# An antibody Fv against an ArsR/SmtB family transcription factor

Target, an ArsR/SmtB family transcription factor from Bacillota: MTGKEFIGMILNILKCISDITRLRILSLIFYKDAPMCVGDVEESLGLSQPSVSRHLQRLQRDELLTSFRKTQFTYYELNQAAFDQYKFLAPMLELNIKELPECMKDIRRMKNIKS

Starting Fv, numbered sequentially along each chain: VH: QVQLQESGAELVRPGASVKLSCKASGYTITYHGMNWVKQRPGQGLEWIGNIQPLKDELNYNQKFKDKATLTVDKSSNTAYIQLSSPTSEDSAVYYCTRLGDTYSYWGQGTTLTVSA VL: DIQLTQSPALMSASPGEKVTMTCSASSSVSSVYWYQQKPRSSPKPWIYLTEILASGVPARFSGSGSGTSYSLTISSMEAEDAATYYCQQYSNNLITFGGGTKLELK

In silico complex, binder last:
Amino acid sequence: MTGKEFIGMILNILKCISDITRLRILSLIFYKDAPMCVGDVEESLGLSQPSVSRHLQRLQRDELLTSFRKTQFTYYELNQAAFDQYKFLAPMLELNIKELPECMKDIRRMKNIKS
Amino acid sequence: QVQLQESGAELVRPGASVKLSCKASGYTITYHGMNWVKQRPGQGLEWIGNIQPLKDELNYNQKFKDKATLTVDKSSNTAYIQLSSPTSEDSAVYYCTRLGDTYSYWGQGTTLTVSA
Amino acid sequence: DIQLTQSPALMSASPGEKVTMTCSASSSVSSVYWYQQKPRSSPKPWIYLTEILASGVPARFSGSGSGTSYSLTISSMEAEDAATYYCQQYSNNLITFGGGTKLELK
């Protein structure tokens, strides 16, 4: 990978995570350490997040998430290759889940999903 | 590249506590769950338990809760399983494994032999 | 705790034969995972999430099922497929393995 290609990829990642909703989604999936369907992400962020699907698609397009289908649902999980290459991601998300109140609330709501 | 390197084969006498290790490379061990799996010669796989430090989670198969103790040392990026009061029933291969929904990474296994 | 029962415990197949083995759960699970293991080797991931083939797994393998009933199928047996296959599930932070199906070349 050339230096120009690496800088371009870093900039795309930074632009992608500059959005509070996408940052909350990444932090949530990082904490869960397992795939999440769109409905569970919506419920975790609160039912006031109607554009969650568009955010998930953006995170996938910028290669921070990967997705797969099972039955009629689409599931998203962290892209391990991206987290292996961009070592700053995991420590940043750890900080979010420990210090950012919005992320802590998202995780609490996720834990309360009964079905 | 994620790799799990387990400690070498162990031969112990009954009752002598033993601690097996699993060193992770390619990721920070505290961010993901680490599982331990036992396999006796010619037998199937038994899940012992898992530890996920980020979530403060520690779960055991009920069969092993008084036998095994799982720990993680973040500074060395190493997971451990300690077996108390080993008997011949504890002679087995012990695997560490990071299990995900679309990936899994396995150590090479550590053979533990408990001799009379 | 959920129990996984694999059937048959032992089976044989000639090259070219269709092979089907089953994994039954004592209560409903969302998915199962399959591993192939050969002697003196660590288990290898084989099928994720009931139906997704792991990297490098030949297309002759498939997985299916839902609820309490799951299966692994080989459309046409090959010699290299002789191995022991384990199913696995996890729910509520607990993991269970089946007892295994040993598949031998006839």
């Amino acid at each position: 990978m050339t230096g120009k290609e690496f800088i371009g990829m870093i900039l795309n990642i930074l632009k992608c995570i500059s959005d509070i909703t996408r940052l909350r989604i990444l932090s949530l999936i990082f904490y869960k350490d397992a795939p999440m369907c769109v409905g569970d992400v919506e419920e975790s962020l609160g039912l006031s997040q109607p554009s969650v699907s568009r955010h998930l698609q953006r995170l996938q397009r910028d290669e921070l998430l990967t997705s797969f289908r099972k039955t009629q649902f689409t599931y998203y999980e962290l892209n391990q290759a991206a987290f292996d290459q961009y070592k700053f991601l995991a420590p940043m998300l750890e900080l979010n889940i420990k210090e950012l109140p919005e992320c802590m609330k998202d995780i609490r709501r996720m834990k309360n999903i009964k079905s | 590249q994620v790799q799990l390197q387990e400690s070498g084969a162990e031969l112990v006498r009954p009752g002598a506590s033993v601690k097996l290790s699993c060193k992770a490379s390619g990721y920070t061990i505290t961010y993901h769950g680490m599982n331990w799996v036992k396999q006796r010669p010619g037998q199937g796989l038994e899940w012992i338990g898992n530890i996920q430090p980020l979530k403060d989670e520690l779960n055991y198969n009920q069969k092993f809760k008084d036998k095994a103790t799982l720990t993680v040392d973040k500074s060395s990026n190493t997971a451990y399983i300690q077996l108390s009061s080993p008997t011949s029933e504890d002679s087995a291969v012990y695997y560490c494994t990071r299990l995900g929904d679309t990936y899994s990474y396995w150590g090479q296994g550590t053979t533990l032999t408990v001799s009379a | 705790d959920i129990q996984l029962t694999q059937s048959p415990a032992l089976m044989s197949a000639s090259p070219g034969e269709k092979v089907t083995m089953t994994c039954s759960a004592s209560s409903s699970v969302s998915s199962v995972y399959w591993y192939q293991q050969k002697p003196r080797s660590s288990p290898k991931p084989w099928i994720y999430l009931t139906e997704i083939l792991a990297s490098g797994v030949p297309a002759r393998f498939s997985g299916s099922g839902s609820g309490t009933s799951y299966s692994l199928t080989i459309s046409s047996m090959e010699a290299e497929d002789a191995a022991t296959y384990y199913c696995q599930q996890y729910s509520n932070n607990l993991i269970t393995f089946g007892g295994g199906t040993k598949l031998e070349l006839k």

All structures and outcomes here were predicted computationally, and none has been tested at the bench.

## CDR-H2 and the target's strands

The first candidate, heavy K55Y with light E51D, ranked far worse than the starting design. Heavy K55, in CDR-H2, had lain against target Y31 and K32 and hydrogen-bonded to the K32 backbone, while light E51 only grazed target K70. The mutant could not be placed reliably, and the starting design remained the running best.

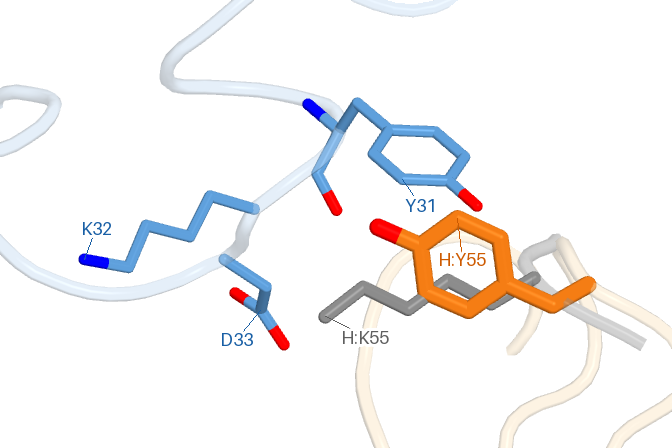
Heavy K55Y overlaid on the earlier pose near target Y31, K32 and D33, with the old side chain gray, the new one orange and target residues blue. The close-ups each come from a single predicted structure, whose polar contacts are dashed; some don't hold up in repeat predictions, and the text doesn't count them.

Heavy T102N with light S31W ranked worse. In CDR-H3, heavy T102 had touched target F68 and hydrogen-bonded to E77; asparagine kept the bond but lost F68, perhaps for want of threonine's methyl group. In CDR-L1, tryptophan traded the serine's hydrogen bond to target K70 for contact with F68, K70 and Y75. The added surface apparently did not repay those losses.

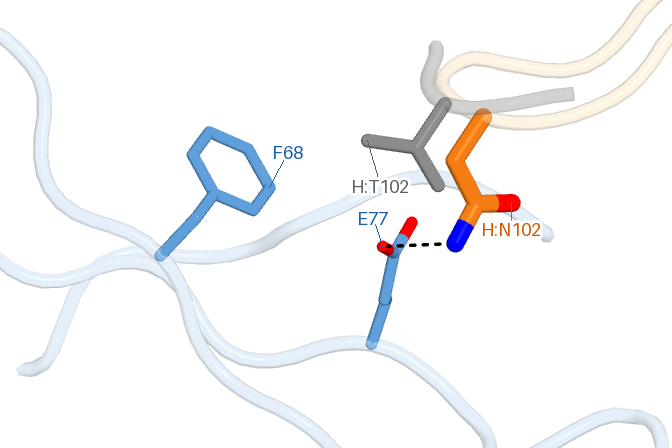
Heavy T102N beside target F68 and E77.

Pairing heavy K55W with light S30T gave a far worse ranking. The Fv shifted, with the tryptophan hydrogen-bonding to target Y31 and settling against M104, I107, R108 and K111. Heavy Y31 lost its contacts with target F30 and A90 and its bond to E94, and light position 30 lost its backbone bond to target K70. The new contacts seem to have been poor compensation.

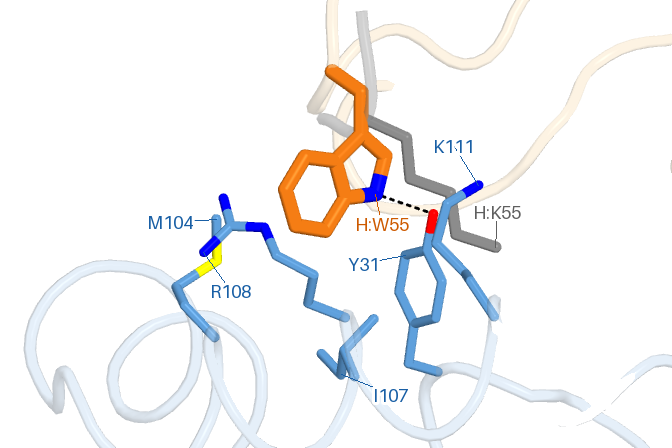
Heavy K55W near target Y31, M104, I107, R108 and K111, with the old binder overlaid on the new pose.

Heavy H32V and L54G together ranked far worse, with no dependable binding mode. Heavy H32, in CDR-H1, had hydrogen-bonded to target D33, and heavy L54 had covered F30 and E94. Valine cannot make that side-chain bond and glycine offers no side chain for packing, so either loss could have mattered.

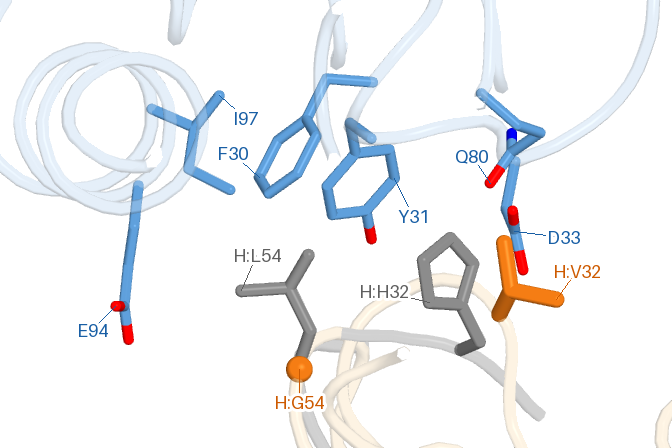
Heavy L54G and H32V overlaid on the earlier pose near target F30, Y31, D33 and E94.

The candidate carrying heavy T102Y and light S31I also ranked far worse, and its placement was uncertain. Tyrosine may have been too long for the threonine's spot between target F68 and E77, while isoleucine removed the hydroxyl that had bonded to target K70.

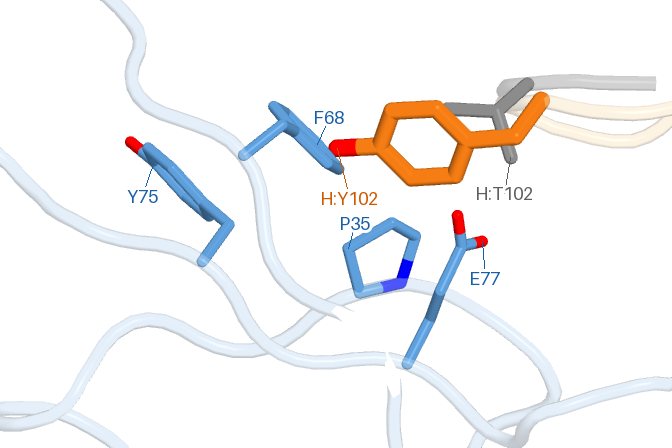
Heavy T102Y overlaid on the earlier pose among target P35, F68, Y75 and E77.

## The helical patch at target F30 and E94

Heavy Y31L combined with heavy K55Y ranked far worse. Heavy Y31 had done two jobs, laying its ring against target F30 and A90 and hydrogen-bonding to E94. Leucine keeps the hydrophobicity but has neither ring nor hydroxyl. With the lysine also replaced and no trustworthy pose, the two effects could not be separated.

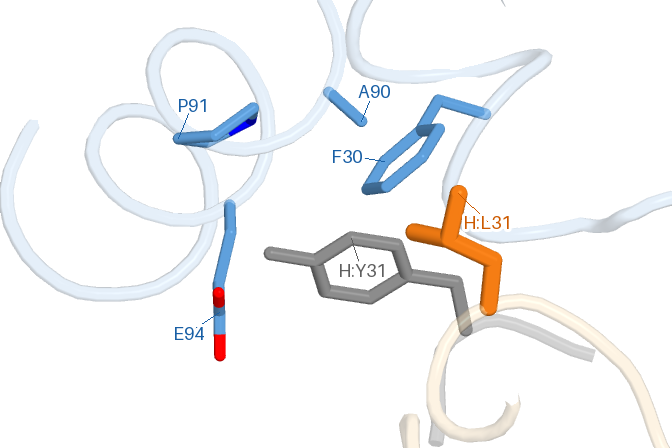
Heavy Y31L overlaid on the earlier pose near target F30, A90, P91 and E94.

With heavy L54W and light I52M, the design ranked worse. Tryptophan kept the leucine's contacts with target F30 and E94, added Y31 and I97, and made a backbone bond to K98. However, heavy K55 lost its hold on target K32, and heavy H32 no longer rested against D33, suggesting that the larger ring disturbed its neighbours. In CDR-L2, methionine only skimmed target F68, where isoleucine had sat firmly.

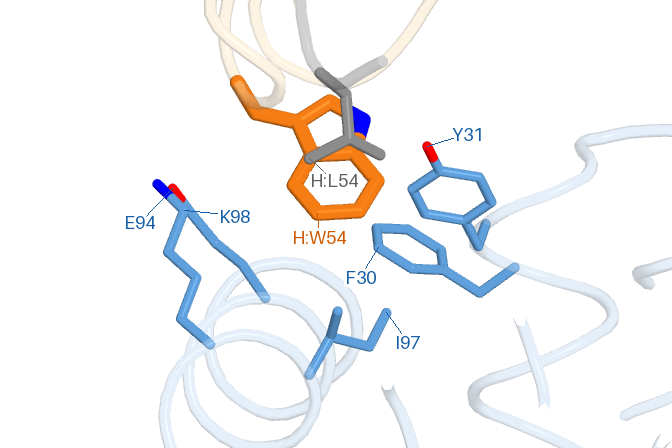
Heavy L54W among target F30, Y31, E94, I97 and K98.

Heavy L54R plus heavy Y103L ranked far worse and produced no convincing complex. Arginine might have paired with target E94, but it also put a charge where leucine had covered F30, a plausible cost. The second mutation removed the CDR-H3 ring that had leaned on target Q80.

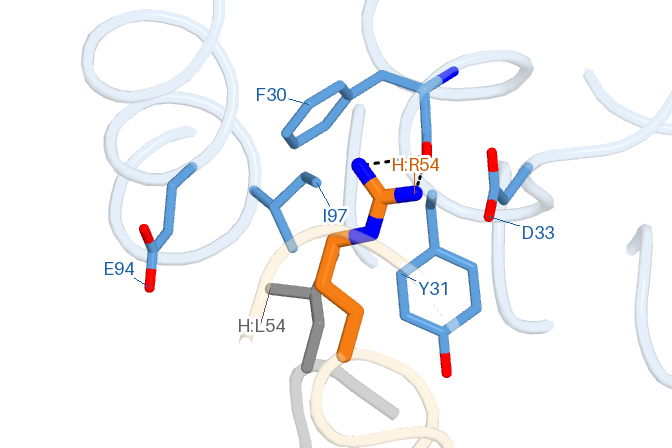
Heavy L54R near target F30, Y31, D33, E94 and I97.

A far worse ranking followed heavy Y31K with light I52W, again without a settled pose. Lysine could in principle complement target E94, but it lacks the flat face that tyrosine offered F30 and A90. Tryptophan also added considerable bulk where light I52 had met target F68.

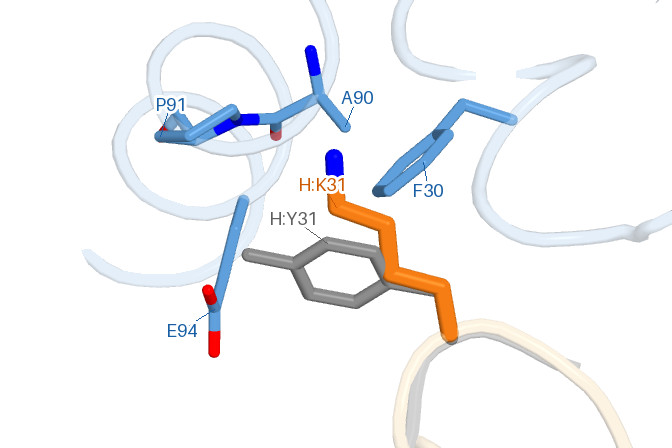
Heavy Y31K overlaid on the earlier pose near target F30, A90, P91 and E94.

Heavy Y31V and light S30A likewise ranked far worse, leaving the docking unresolved. Valine is probably too short to span target F30 and A90, and it cannot bond to E94. Light S30 had bonded to target K70 through its backbone, which alanine retains, so the tyrosine was the likelier loss.

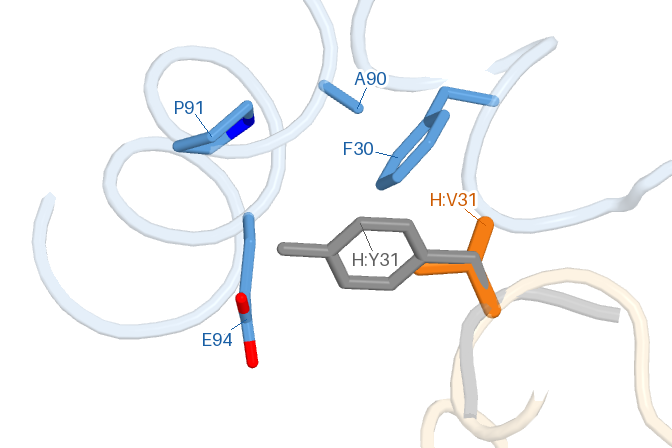
Heavy Y31V overlaid on the earlier pose near target F30, A90, P91 and E94.

## Around the target's D33 loop

Heavy Q52K with light Y90I ranked far worse, and no reliable complex emerged. Heavy Q52, in CDR-H2, had hydrogen-bonded to target D33; lysine has a suitable charge but perhaps the wrong reach. Light Y90, in CDR-L3, had made no consistent target contact, so the contacts cannot explain any part it played.

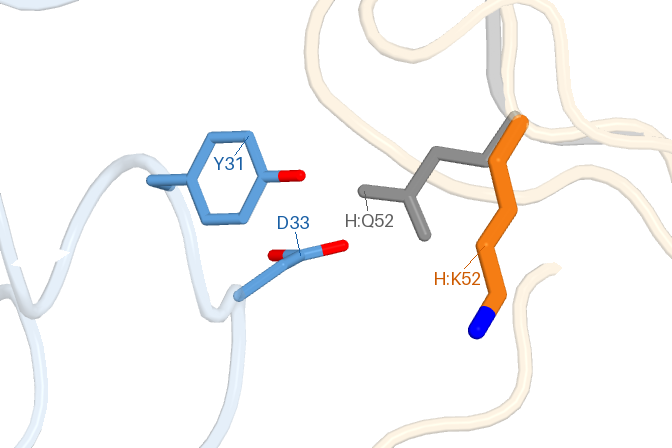
Heavy Q52K overlaid on the earlier pose beside target Y31 and D33.

Heavy K55W, this time with light E51D, ranked worse. The tryptophan again moved onto target M104, I107, R108 and K111, and heavy Y31 again lost its original contacts. Since both shifted candidates shared this mutation, it probably drove the movement. New salt bridges, from light D51 to target K70 and heavy E57 to target K111, may have softened the penalty.

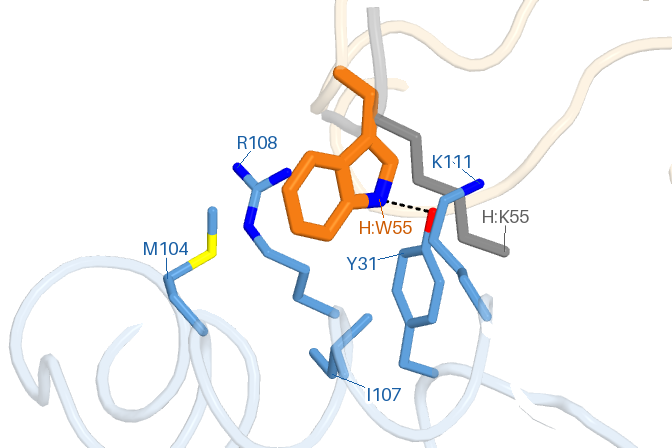
Heavy K55W beside target Y31, M104, I107, R108 and K111, with the old binder overlaid on the new pose.

Two tyrosines, heavy L54Y and light E51Y, made a candidate that ranked far worse and could not be docked with confidence. The first put a rigid ring where leucine had fitted against target F30 and E94, possibly crowding the site. The second removed a negative charge near target K70.

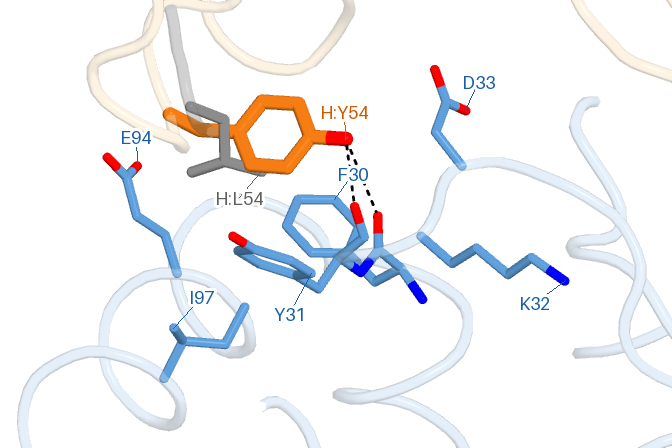
Heavy L54Y near target F30, Y31, K32, D33, E94 and I97.

Changing adjacent CDR-H3 residues, heavy T102N and Y103I, gave a far worse ranking and an uncertain pose. These positions had contacted target F68, E77 and Q80. The asparagine had still allowed docking in its earlier pairing, so the β-branched isoleucine, or the combination, may have altered the loop.

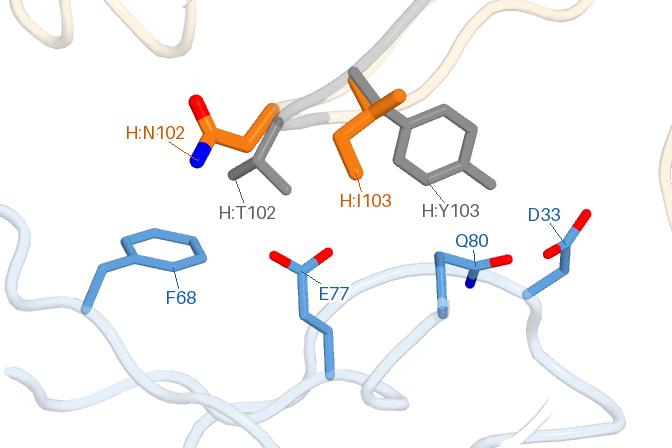
Heavy T102N and Y103I overlaid on the earlier pose near target D33, F68, E77 and Q80.

Heavy G33A with heavy Y103K ranked far worse. The pose shifted: the lysine bonded to the target Y31 backbone instead of contacting Q80, and heavy R98 lost its own bond to Q80. Heavy G33 had brushed target D33, whereas alanine made no lasting contact. Even a methyl group may have been too much there, though the pair did not isolate it.

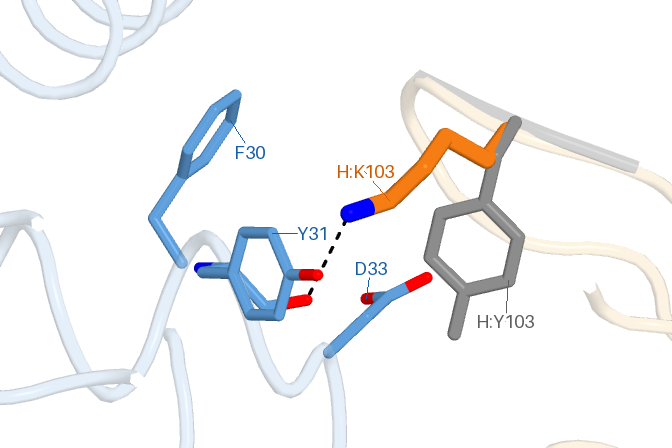
Heavy Y103K near target F30, Y31 and D33, with the old binder overlaid on the new pose.

## Target K70 and the heavy-chain loops

Light S31D with light I52F ranked better and became the running best. Aspartate turned the serine's hydrogen bond to target K70 into a salt bridge, and light E51 gained one to the same lysine. Phenylalanine lay against K70, where isoleucine had contacted F68. Acids for the lysine's charged tip and a ring for its aliphatic stem make a plausible explanation, although neither mutation was tested alone.

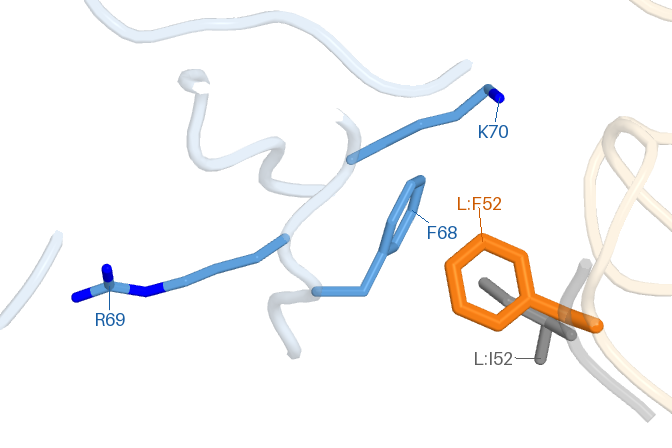
Light I52F beside target F68, R69 and K70.

On that background, heavy Y31L with heavy Y103R ranked far worse and had no credible pose. Heavy Y103 was by now only grazing target D33, whereas heavy Y31 had been the anchor at F30, A90 and E94. Losing its ring and hydroxyl seems the likelier cause, consistent with the other candidates mutated there.

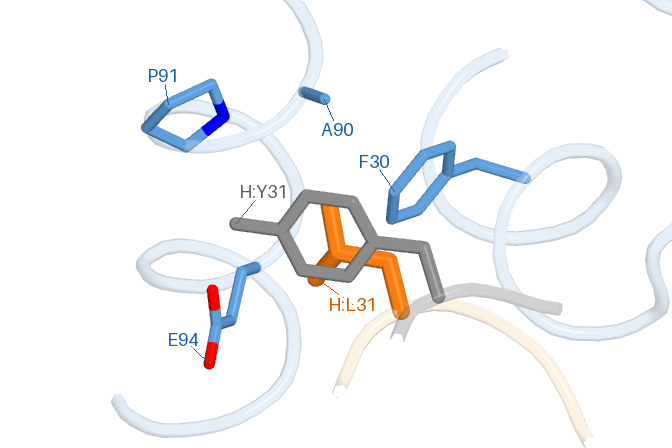
Heavy Y31L near target F30, A90, P91 and E94.

Heavy Q52H with heavy Y103K ranked better than the running best and replaced it. The glutamine had been only weakly in touch with target D33; histidine hydrogen-bonded to it, as did the backbone of heavy G33. Heavy L54 gained contact with target Y31, while heavy K55 lost a bond to that residue's backbone. The new lysine had no steady partner, so the gain probably arose around D33. Its tolerance here also casts more suspicion on the earlier heavy G33A.

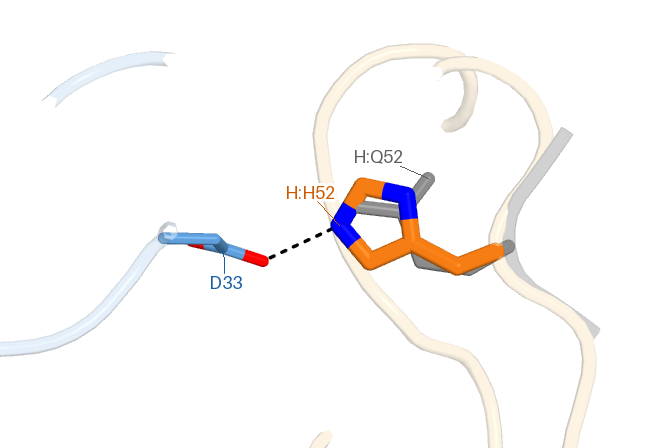
Heavy Q52H beside target D33.

## What the target wants

The best design overall carried heavy Q52H and Y103K with light S31D and I52F. It ranked far better than the start, and its interface was confidently predicted.

Final Fv: VH: QVQLQESGAELVRPGASVKLSCKASGYTITYHGMNWVKQRPGQGLEWIGNIHPLKDELNYNQKFKDKATLTVDKSSNTAYIQLSSPTSEDSAVYYCTRLGDTKSYWGQGTTLTVSA VL: DIQLTQSPALMSASPGEKVTMTCSASSSVSDVYWYQQKPRSSPKPWIYLTEFLASGVPARFSGSGSGTSYSLTISSMEAEDAATYYCQQYSNNLITFGGGTKLELK

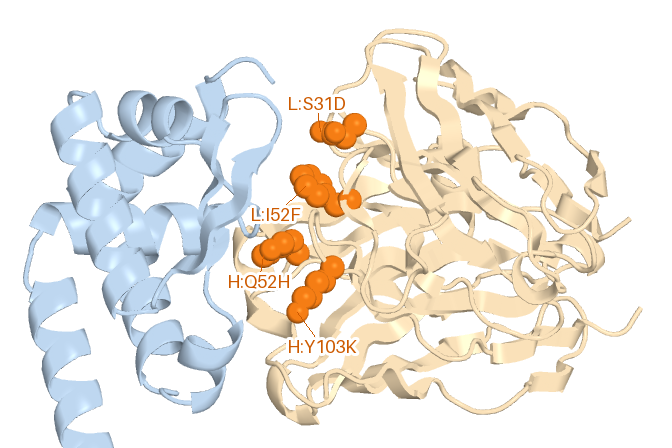
The final complex, with the target pale blue, the binder pale orange and side chains that differ from the start as orange spheres.

On the target's helices, the predictions favor tyrosine at heavy 31, covering F30 and A90 while bonding to E94, and a modestly sized leucine at heavy 54. Heavy K55 suits the neighbouring target Y31 and K32. Around target D33, they favor hydrogen-bond donors: histidines at heavy 32 and 52, plus the backbone of heavy G33.

On the strands, they favor a small threonine at heavy 102 between target F68 and E77, and an acid at light 31 for target K70. Light L49 and F52 supply hydrophobic cover, both touching F68 and K70 in the final model.

The predictions argue against replacing heavy Y31, putting aromatics at heavy 54, 55 or 102, or placing hydrophobic residues at light 31. Extra contacts did not help when established ones were lost. Because every mutation came in a pair, these preferences remain inferences about predicted binding.